A lone methionine stands out among the acidic side chains and tyrosines at this site on the DUF6908 domain-containing protein of Holdemanella biformis. The binder is a helical miniprotein of 67 residues.

Target sequence: MESMKRENYDLLESIAKPVLDDKAYYMQLSSAGMMDLNVEKVMDDSYAISHYGTLNGDAMADPDVEIKVDLIHRTITPVAYQNDYVGMYQRNDSDEVEIELNEFINEWLKGIKNSQYKVTRILTDENEFNISDNPKELLRFCRENGIGHLAAKQKNVSRNER

Starting binder: MSKPVTLEQIRKAIRRLQPPGTAQLVERIRRALDEAAARVGPDDPEVIELAEEFARVAAEVLRRAGR

The two are predicted to dock like this:
């Protein structure tokens, strides 16, 4: 169980390092044909990882997972799971639930890494970076904060092809 | 046994609410405000200010998310 908590920390760090380093409080990652991934600082050492869809104008978690992060020991501990489409709401209230949530987070984050997600939005206390509004600033932020591998693909020096 | 959430932490969380701001996050802020009011008094001017700000911001965030 403890080794999976460390692996899950490493997985999250690979996609959301600026949020863990307190350089941003929100990141959005996107991949073609997939739900956007949200990673946000909530309160204290608490964070949320989520996908949201829409049903009849209502925001629907699929899922929204709250975690606590131990930056010293580099571990993630699940706190709560919510899926609005299936009506499943689970708090981490036993070792068995914790094992199941750790396994879910592990497979989920591996899937994110394998699905070619790229950063589309970052919020800091001072700035908003968005792929549609300031893509060069978003790219620079990603490179400077350890997630350059998640930046949108740059064209080569040739400007004559799409 | 949980550590008290400070009013400054609550203020920061309210300022950071964004669509698709989650109902879970909204509920956690609400709970933190309730606990802070119990601790420092519901008539504390900062508690009142934060509760009013939270009510306005949360309603706007949930409306934008289609709730």
């Amino acid at each position: 169980m403890e080794s999976m908590k460390r692996e899950n920390y490493d997985l999250l760090e690979s996609i959301a390092k600026p949020v863990l380093d307190d350089k941003a409080y929100y990141m959005q990652l996107s991949s073609a044909g997939m739900m956007d991934l949200n990673v946000e600082k909530v309160m204290d050492d608490s964070y949320a990882i989520s996908h949201y869809g829409t049903l009849n104008g209502d925001a629907m978690a699929d899922p929204d997972v709250e975690i606590k992060v131990d930056l010293i020991h580099r571990t993630i501990t699940p706190v709560a799971y919510q899926n609005d489409y299936v009506g499943m709401y689970q708090r981490n209230d036993s070792d068995e639930v914790e094992i199941e949530l750790n396994e879910f987070i592990n497979e989920w984050l591996k899937g994110i890494k394998n699905s070619q997600y790229k950063v589309t939005r970052i919020l800091t206390d001072e700035n908003e970076f968005n792929i549609s509004d300031n893509p060069k600033e978003l790219l620079r932020f990603c490179r400077e904060n350890g997630i350059g591998h998640l930046a949108a693909k740059q064209k080569n020096v040739s400007r004559n092809e799409r | 046994m949980s550590k008290p959430v400070t009013l400054e932490q609550i203020r920061k969380a309210i300022r950071r609410l964004q669509p698709p701001g989650t109902a879970q996050l909204v509920e956690r802020i609400r709970r933190a405000l309730d606990e802070a009011a119990a601790r420092v008094g519901p008539d504390d001017p900062e508690v009142i200010e934060l509760a009013e700000e939270f009510a306005r911001v949360a309603a706007e965030v949930l409306r934008r998310a289609g709730r």

That methionine, the target's Met43, initially lies against binder residues Val5, Ala13, Ile29 and Ala32. All structures and affinity changes here are computed, and none has been checked by experiment. Mutations are always in the binder. Each mutant is built on and compared with the reference, the best design up to that point.

## Mutant 1

p.Gln9Leu replaces a helix 1 glutamine that hydrogen-bonds to target Asp44. It is expected to reduce affinity. The mutant has no reliable modeled pose, perhaps because leucine offers the carboxylate no hydrogen-bond donor.

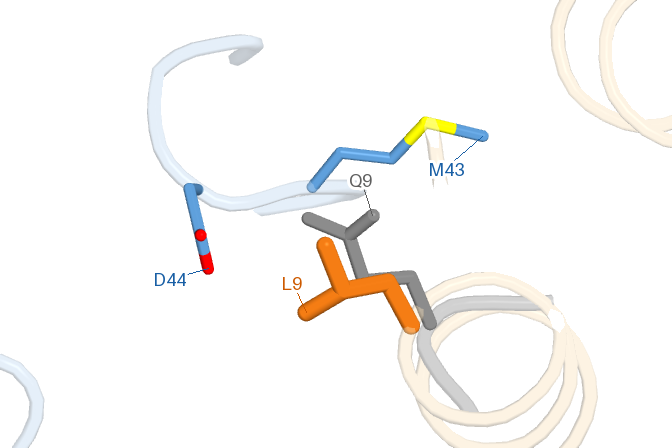
p.Gln9Leu near target Met43 and Asp44, with the old side chain gray, the new one orange and target residues blue. Here and below, any dashes link polar atoms that lie close in one sampled model; the discussion ignores those that don't recur across predictions.

## Mutant 2

p.Arg16Met changes a helix 1 arginine that rests on target Tyr25 and forms a salt bridge with Asp125. A large drop in affinity is expected, and the binder's placement becomes uncertain. Methionine keeps a long aliphatic chain, so the missing charged tip is the likely cause.

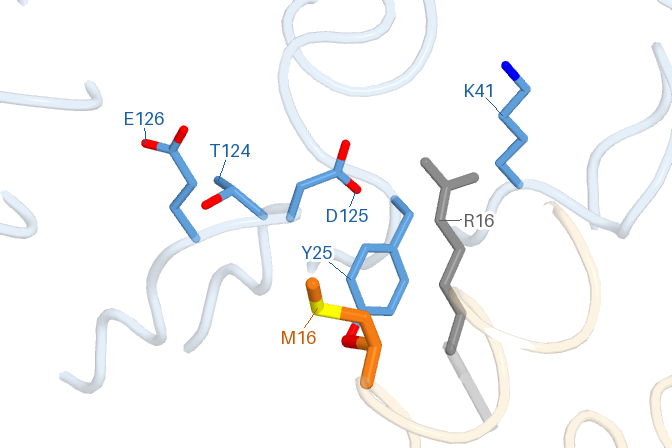
p.Arg16Met near target Tyr25, Lys41 and Asp125.

## Mutant 3

p.Arg16Met is combined with p.Thr22Met and p.Gln24Lys. Loop residue Thr22 lies against target Tyr52, while Gln24 in helix 2 grazes Asp64, Glu66, Ala80 and Gln82. The set is expected to reduce affinity sharply and yields no dependable pose. Losing Arg16 could explain this by itself.

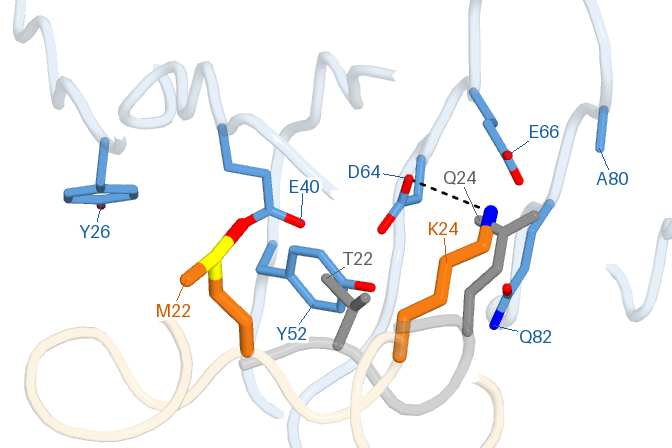
p.Gln24Lys and p.Thr22Met near target Tyr52, Asp64 and Glu66.

## Mutant 4

p.Arg16Thr and p.Gln24His revisit two of those positions, and p.Arg67Met alters the C-terminal residue, which brushes target Gly57. Expected affinity falls steeply. Placement is again uncertain, and the missing Arg16 salt bridge is the main suspect, though the effects are not separated.

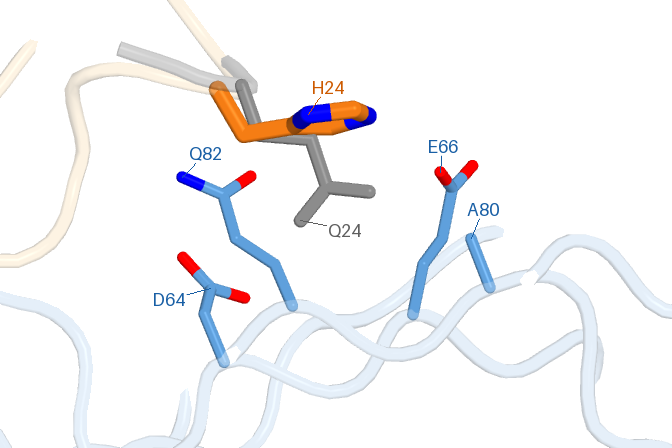
p.Gln24His, overlaid on the earlier pose, near target Asp64, Glu66 and Gln82.

## Mutant 5

p.Arg67Phe alone replaces the terminal arginine beside target Gly57. Affinity is expected to stay about the same, and the starting design remains the reference. Phenylalanine finds no lasting partner. Binder Arg28 loses its salt bridge to target Glu66 at no evident cost.

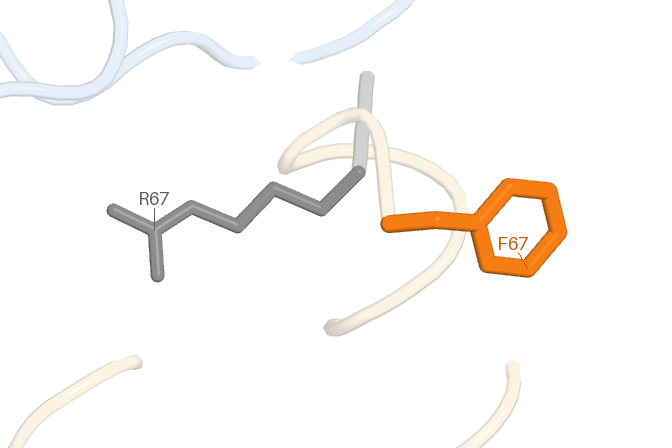
p.Arg67Phe, with the old binder overlaid on the new pose and no target residue close enough to draw.

## Mutant 6

This mutant carries p.Pro19Glu, p.Gln24Asn and p.Leu25Ser. Pro19, in helix 1, skims target Arg121, Gln24 makes only light contacts, and Leu25 in helix 2 sits against Glu40 and Val42. The combination is expected to enhance affinity and becomes the reference.

Glu19 forms a salt bridge with target Arg121, touches Leu123 and hydrogen-bonds through its backbone to Tyr25. Asn24 hydrogen-bonds to target Tyr52, Asp64 and Gln82, and Ser25 to Glu40. Better polar pairing probably helps, but no single mutation can be credited.

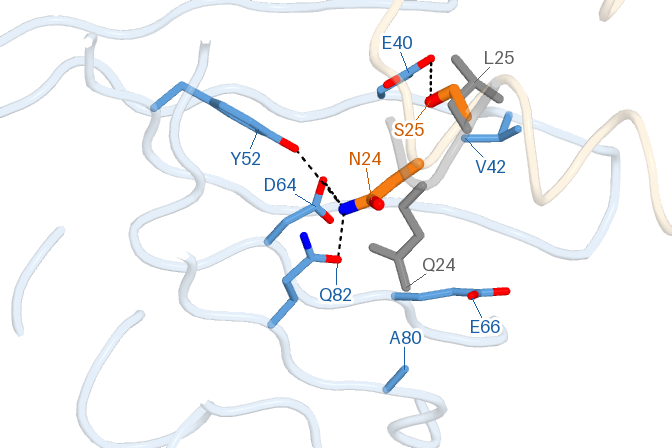
p.Gln24Asn and p.Leu25Ser near target Glu40, Tyr52, Asp64 and Gln82.

## Mutant 7

p.Arg16Ile, p.Arg28Trp and p.Arg64Leu replace three arginines. Arg16 now pairs with target Asp22 as well as Asp125. Arg28, in helix 2, lies on target Val42 and pairs with Asp64 and Glu66, whereas binder Arg64 has no regular partner. The trio is expected to reduce affinity greatly. No trustworthy pose emerges, plausibly because two sets of salt bridges disappear together.

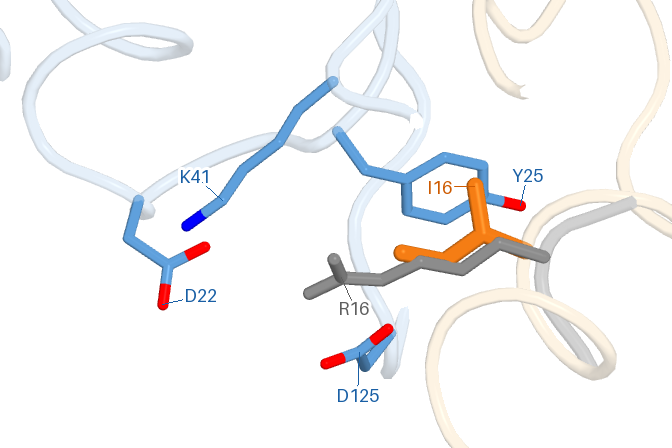
p.Arg16Ile, overlaid on the earlier pose, near target Asp22, Tyr25 and Asp125.

## Mutant 8

p.Thr22Ser shortens the residue on target Tyr52, while p.Gly66Lys and p.Arg67Ile alter the tail. Gly66 lies loosely by target Gly57 and Asp58, and Arg67 hydrogen-bonds to the Ala59 backbone. Lower affinity is expected. All three new residues make only glancing contacts, the bond to Ala59 is gone, and binder Glu19 loses its bond to target Tyr25. Any of these losses may contribute.

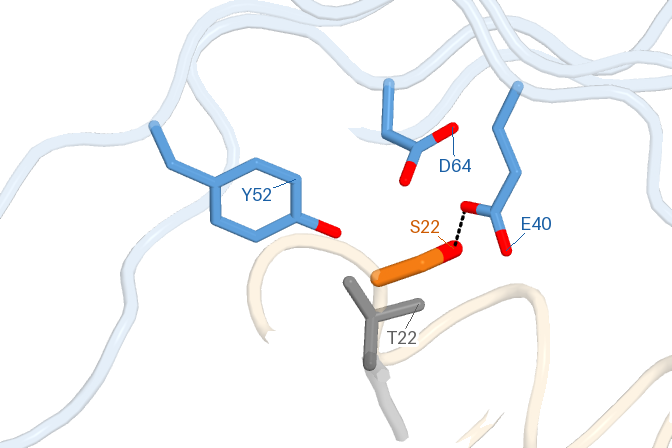
p.Thr22Ser near target Glu40, Tyr52 and Asp64.

## Mutant 9

p.Arg28Trp now appears alone, at the position facing target Val42, Asp64 and Glu66. It is expected to reduce affinity severely, leaving the pose unresolved. The indole cannot form salt bridges and may be too bulky here.

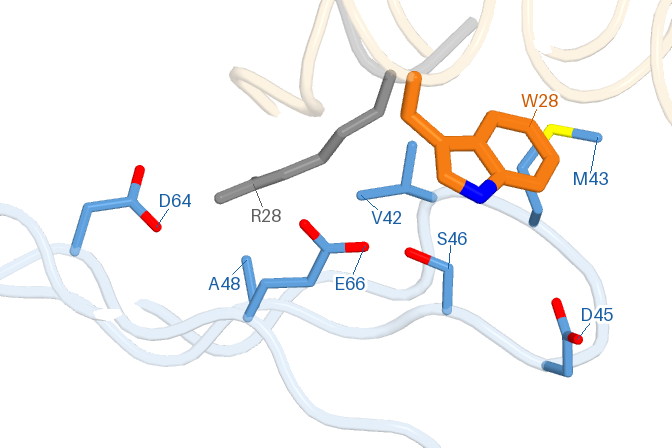
p.Arg28Trp, overlaid on the earlier pose, near target Val42, Asp64 and Glu66.

## Mutant 10

p.Arg28Glu reverses the charge facing target Asp64 and Glu66. The expected loss of affinity is large, and no convincing pose is found. Repulsion between carboxylates probably replaces the former attraction.

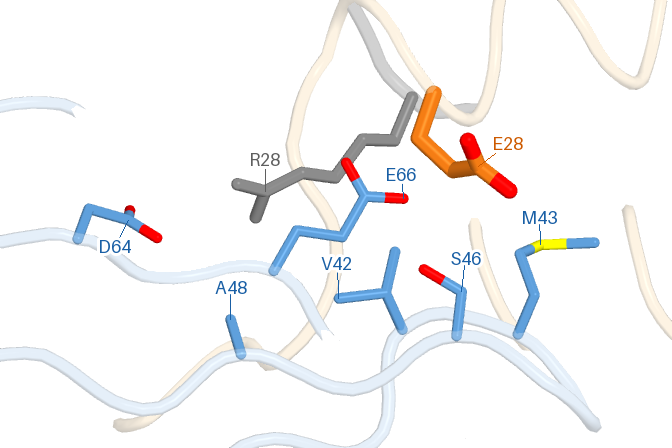
p.Arg28Glu, overlaid on the earlier pose, near target Asp64 and Glu66.

## Mutant 11

p.Gly66Asp adds a side chain where the tail passes target Gly57 and Asp58. This is expected to reduce affinity. Aspartate only skims Gly57, while binder Glu19 and Asn24 lose some packing. Glycine's flexibility may suit this loop, but the local contacts do not explain those distant changes.

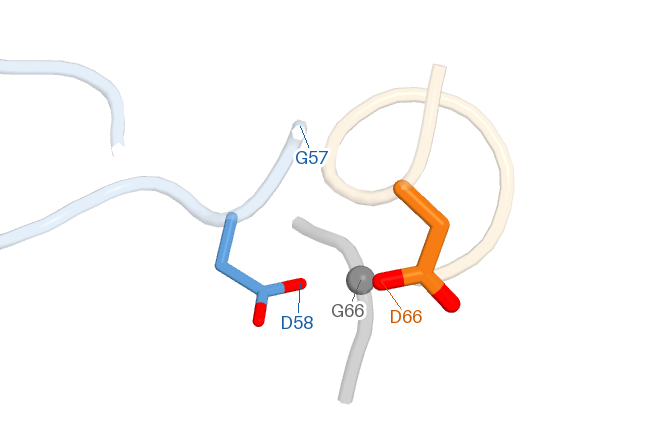
p.Gly66Asp near target Gly57 and Asp58.

## Mutant 12

p.Arg28Leu puts an aliphatic residue in place of the arginine that pairs with target Asp64 and Glu66. Affinity is expected to fall, though less than with tryptophan or glutamate. Leucine nestles against target Val42, Met43, Ser46 and Glu66, which may partly offset the lost salt bridges.

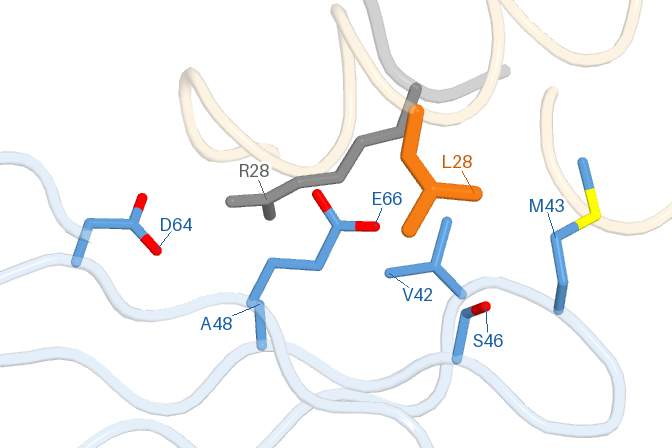
p.Arg28Leu near target Val42, Met43, Ser46 and Glu66.

## Mutant 13

p.Arg16Ser truncates the side chain that spans target Tyr25, Asp22 and Asp125. It is expected to reduce affinity drastically, with no settled pose. Like every other replacement tried here, serine lacks the positive charge that seems to anchor helix 1.

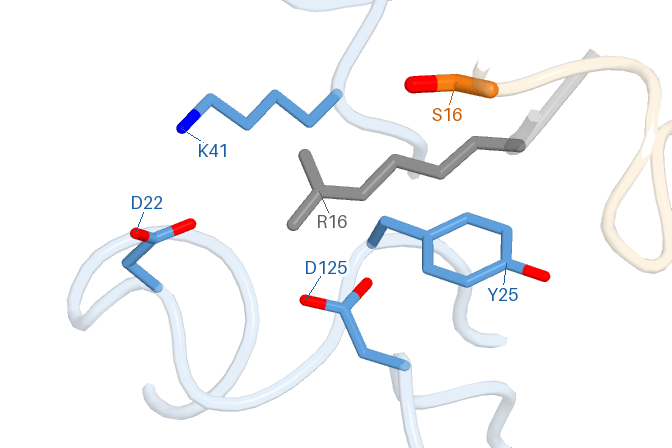
p.Arg16Ser near target Asp22, Tyr25 and Asp125.

## Mutant 14

p.Met1Tyr, p.Glu19Ser and p.Arg67Tyr are made together. Met1 has no stable contact, Glu19 engages target Tyr25, Arg121 and Leu123, and Arg67 bonds to the Ala59 backbone. A reduction in affinity is expected.

Tyr67 lies along target Gly57, Asp58 and Ala59, hydrogen-bonding to the backbone of the last two. Tyr1 and Ser19 hold no steady contacts, however, and binder Asn24 loses its bond to target Gln82. These losses may outweigh the gains at the tail.

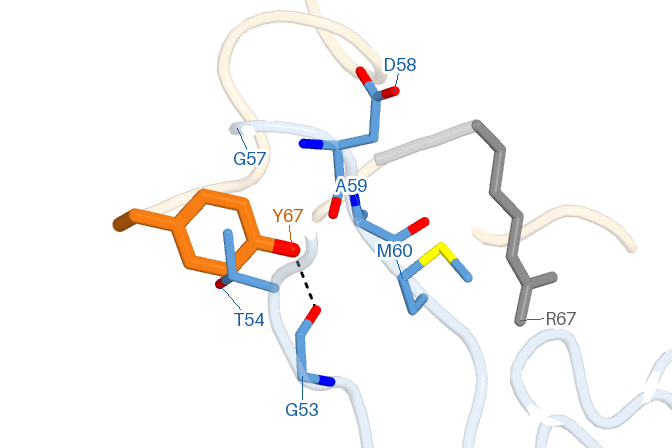
p.Arg67Tyr near target Gly57, Asp58 and Ala59, with the old binder overlaid on the new pose.

## Mutant 15

p.Pro20Phe changes a proline that touches target Tyr26 from the loop between helices 1 and 2. It is expected to enhance affinity greatly, and this mutant becomes the reference. The ring keeps the Tyr26 contact and extends to target Asn38 and Glu40, probably burying strand surface that proline cannot reach. The gain comes even though binder Arg16 loses its salt bridge to target Asp22.

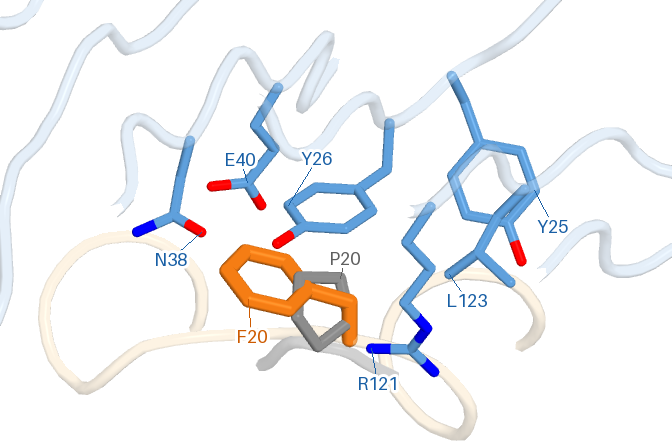
p.Pro20Phe near target Tyr26, Asn38 and Glu40.

## Mutant 16

p.Asn24Arg replaces a residue that hydrogen-bonds to target Asp64 and Gln82. Enhanced affinity is expected, so the mutation joins the reference. Arg24 forms salt bridges with target Glu40 and Asp64 and lies against Ala48 and Glu66. A long cationic side chain appears to suit this acidic patch.

Its neighbors adjust. Binder Arg28 switches its salt bridge from target Glu66 to Asp45, and Ser25 trades its bond to Glu40 for contact with Val42.

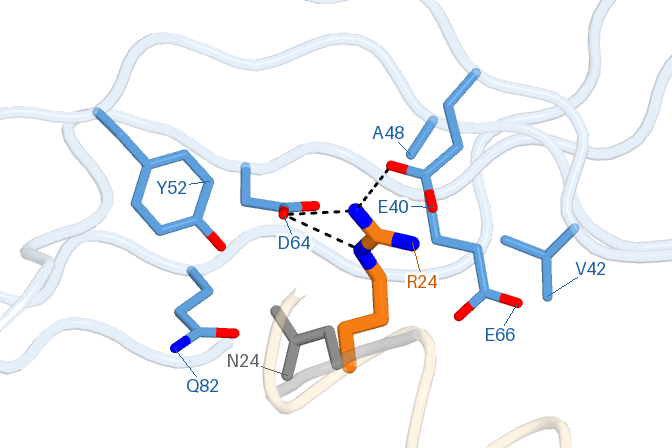
p.Asn24Arg near target Glu40, Ala48, Asp64 and Glu66.

## Mutant 17

p.Glu19Ser is tested alone. In the current reference, Glu19 makes a backbone hydrogen bond with target Arg121 and sits near the like charge of Glu128. Expected affinity is essentially unchanged, and Glu19 stays. Serine just brushes target Tyr25, Arg121 and Leu123, so relief from repulsion may balance the lost bond.

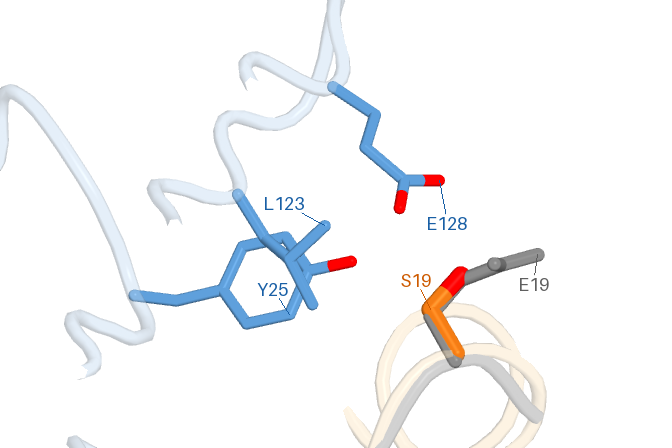
p.Glu19Ser near target Tyr25, Leu123 and Glu128.

## What the target favors

Mutant 16 is the best design overall, carrying p.Pro19Glu, p.Pro20Phe, p.Gln24Arg and p.Leu25Ser relative to the start. Its interface is modeled with confidence, and its affinity is expected to be much higher than that of the starting binder.

Final binder: MSKPVTLEQIRKAIRRLQEFGTARSVERIRRALDEAAARVGPDDPEVIELAEEFARVAAEVLRRAGR

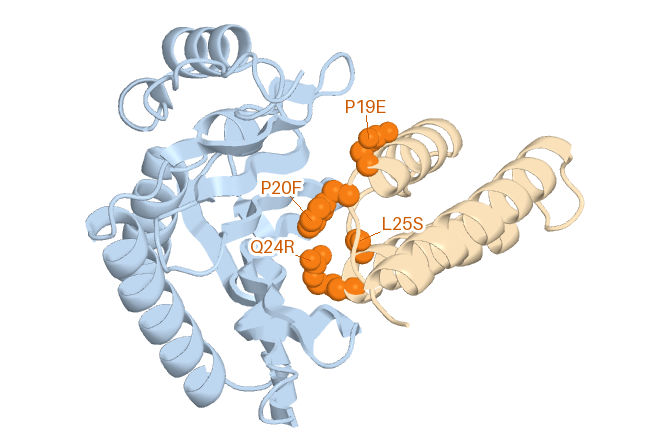
The final complex, with the target pale blue, the binder pale orange and side chains that differ from the start shown as orange spheres.

The predictions favor arginine at three binder positions: 16 for target Tyr25 and Asp125, 24 for Glu40 and Asp64, and 28 for Asp45 and the surface around Val42. They also strongly favor phenylalanine at 20, spread over target Tyr26, Asn38 and Glu40. In supporting roles, binder Val5 and Ala13 cover target Met43, Ser25 and Ile29 meet Val42, Thr22 rests on Tyr52, and Ala65 makes a backbone hydrogen bond with Ala59. Position 19 accepts either glutamate or serine in the final setting.

The models disfavor uncharged residues at binder position 16 and bulky aromatic or acidic residues at 28, where leucine carries a smaller penalty. They also disfavor leucine at 9 and aspartate at 66, and show no benefit from the hydrophobic replacements tried at 67.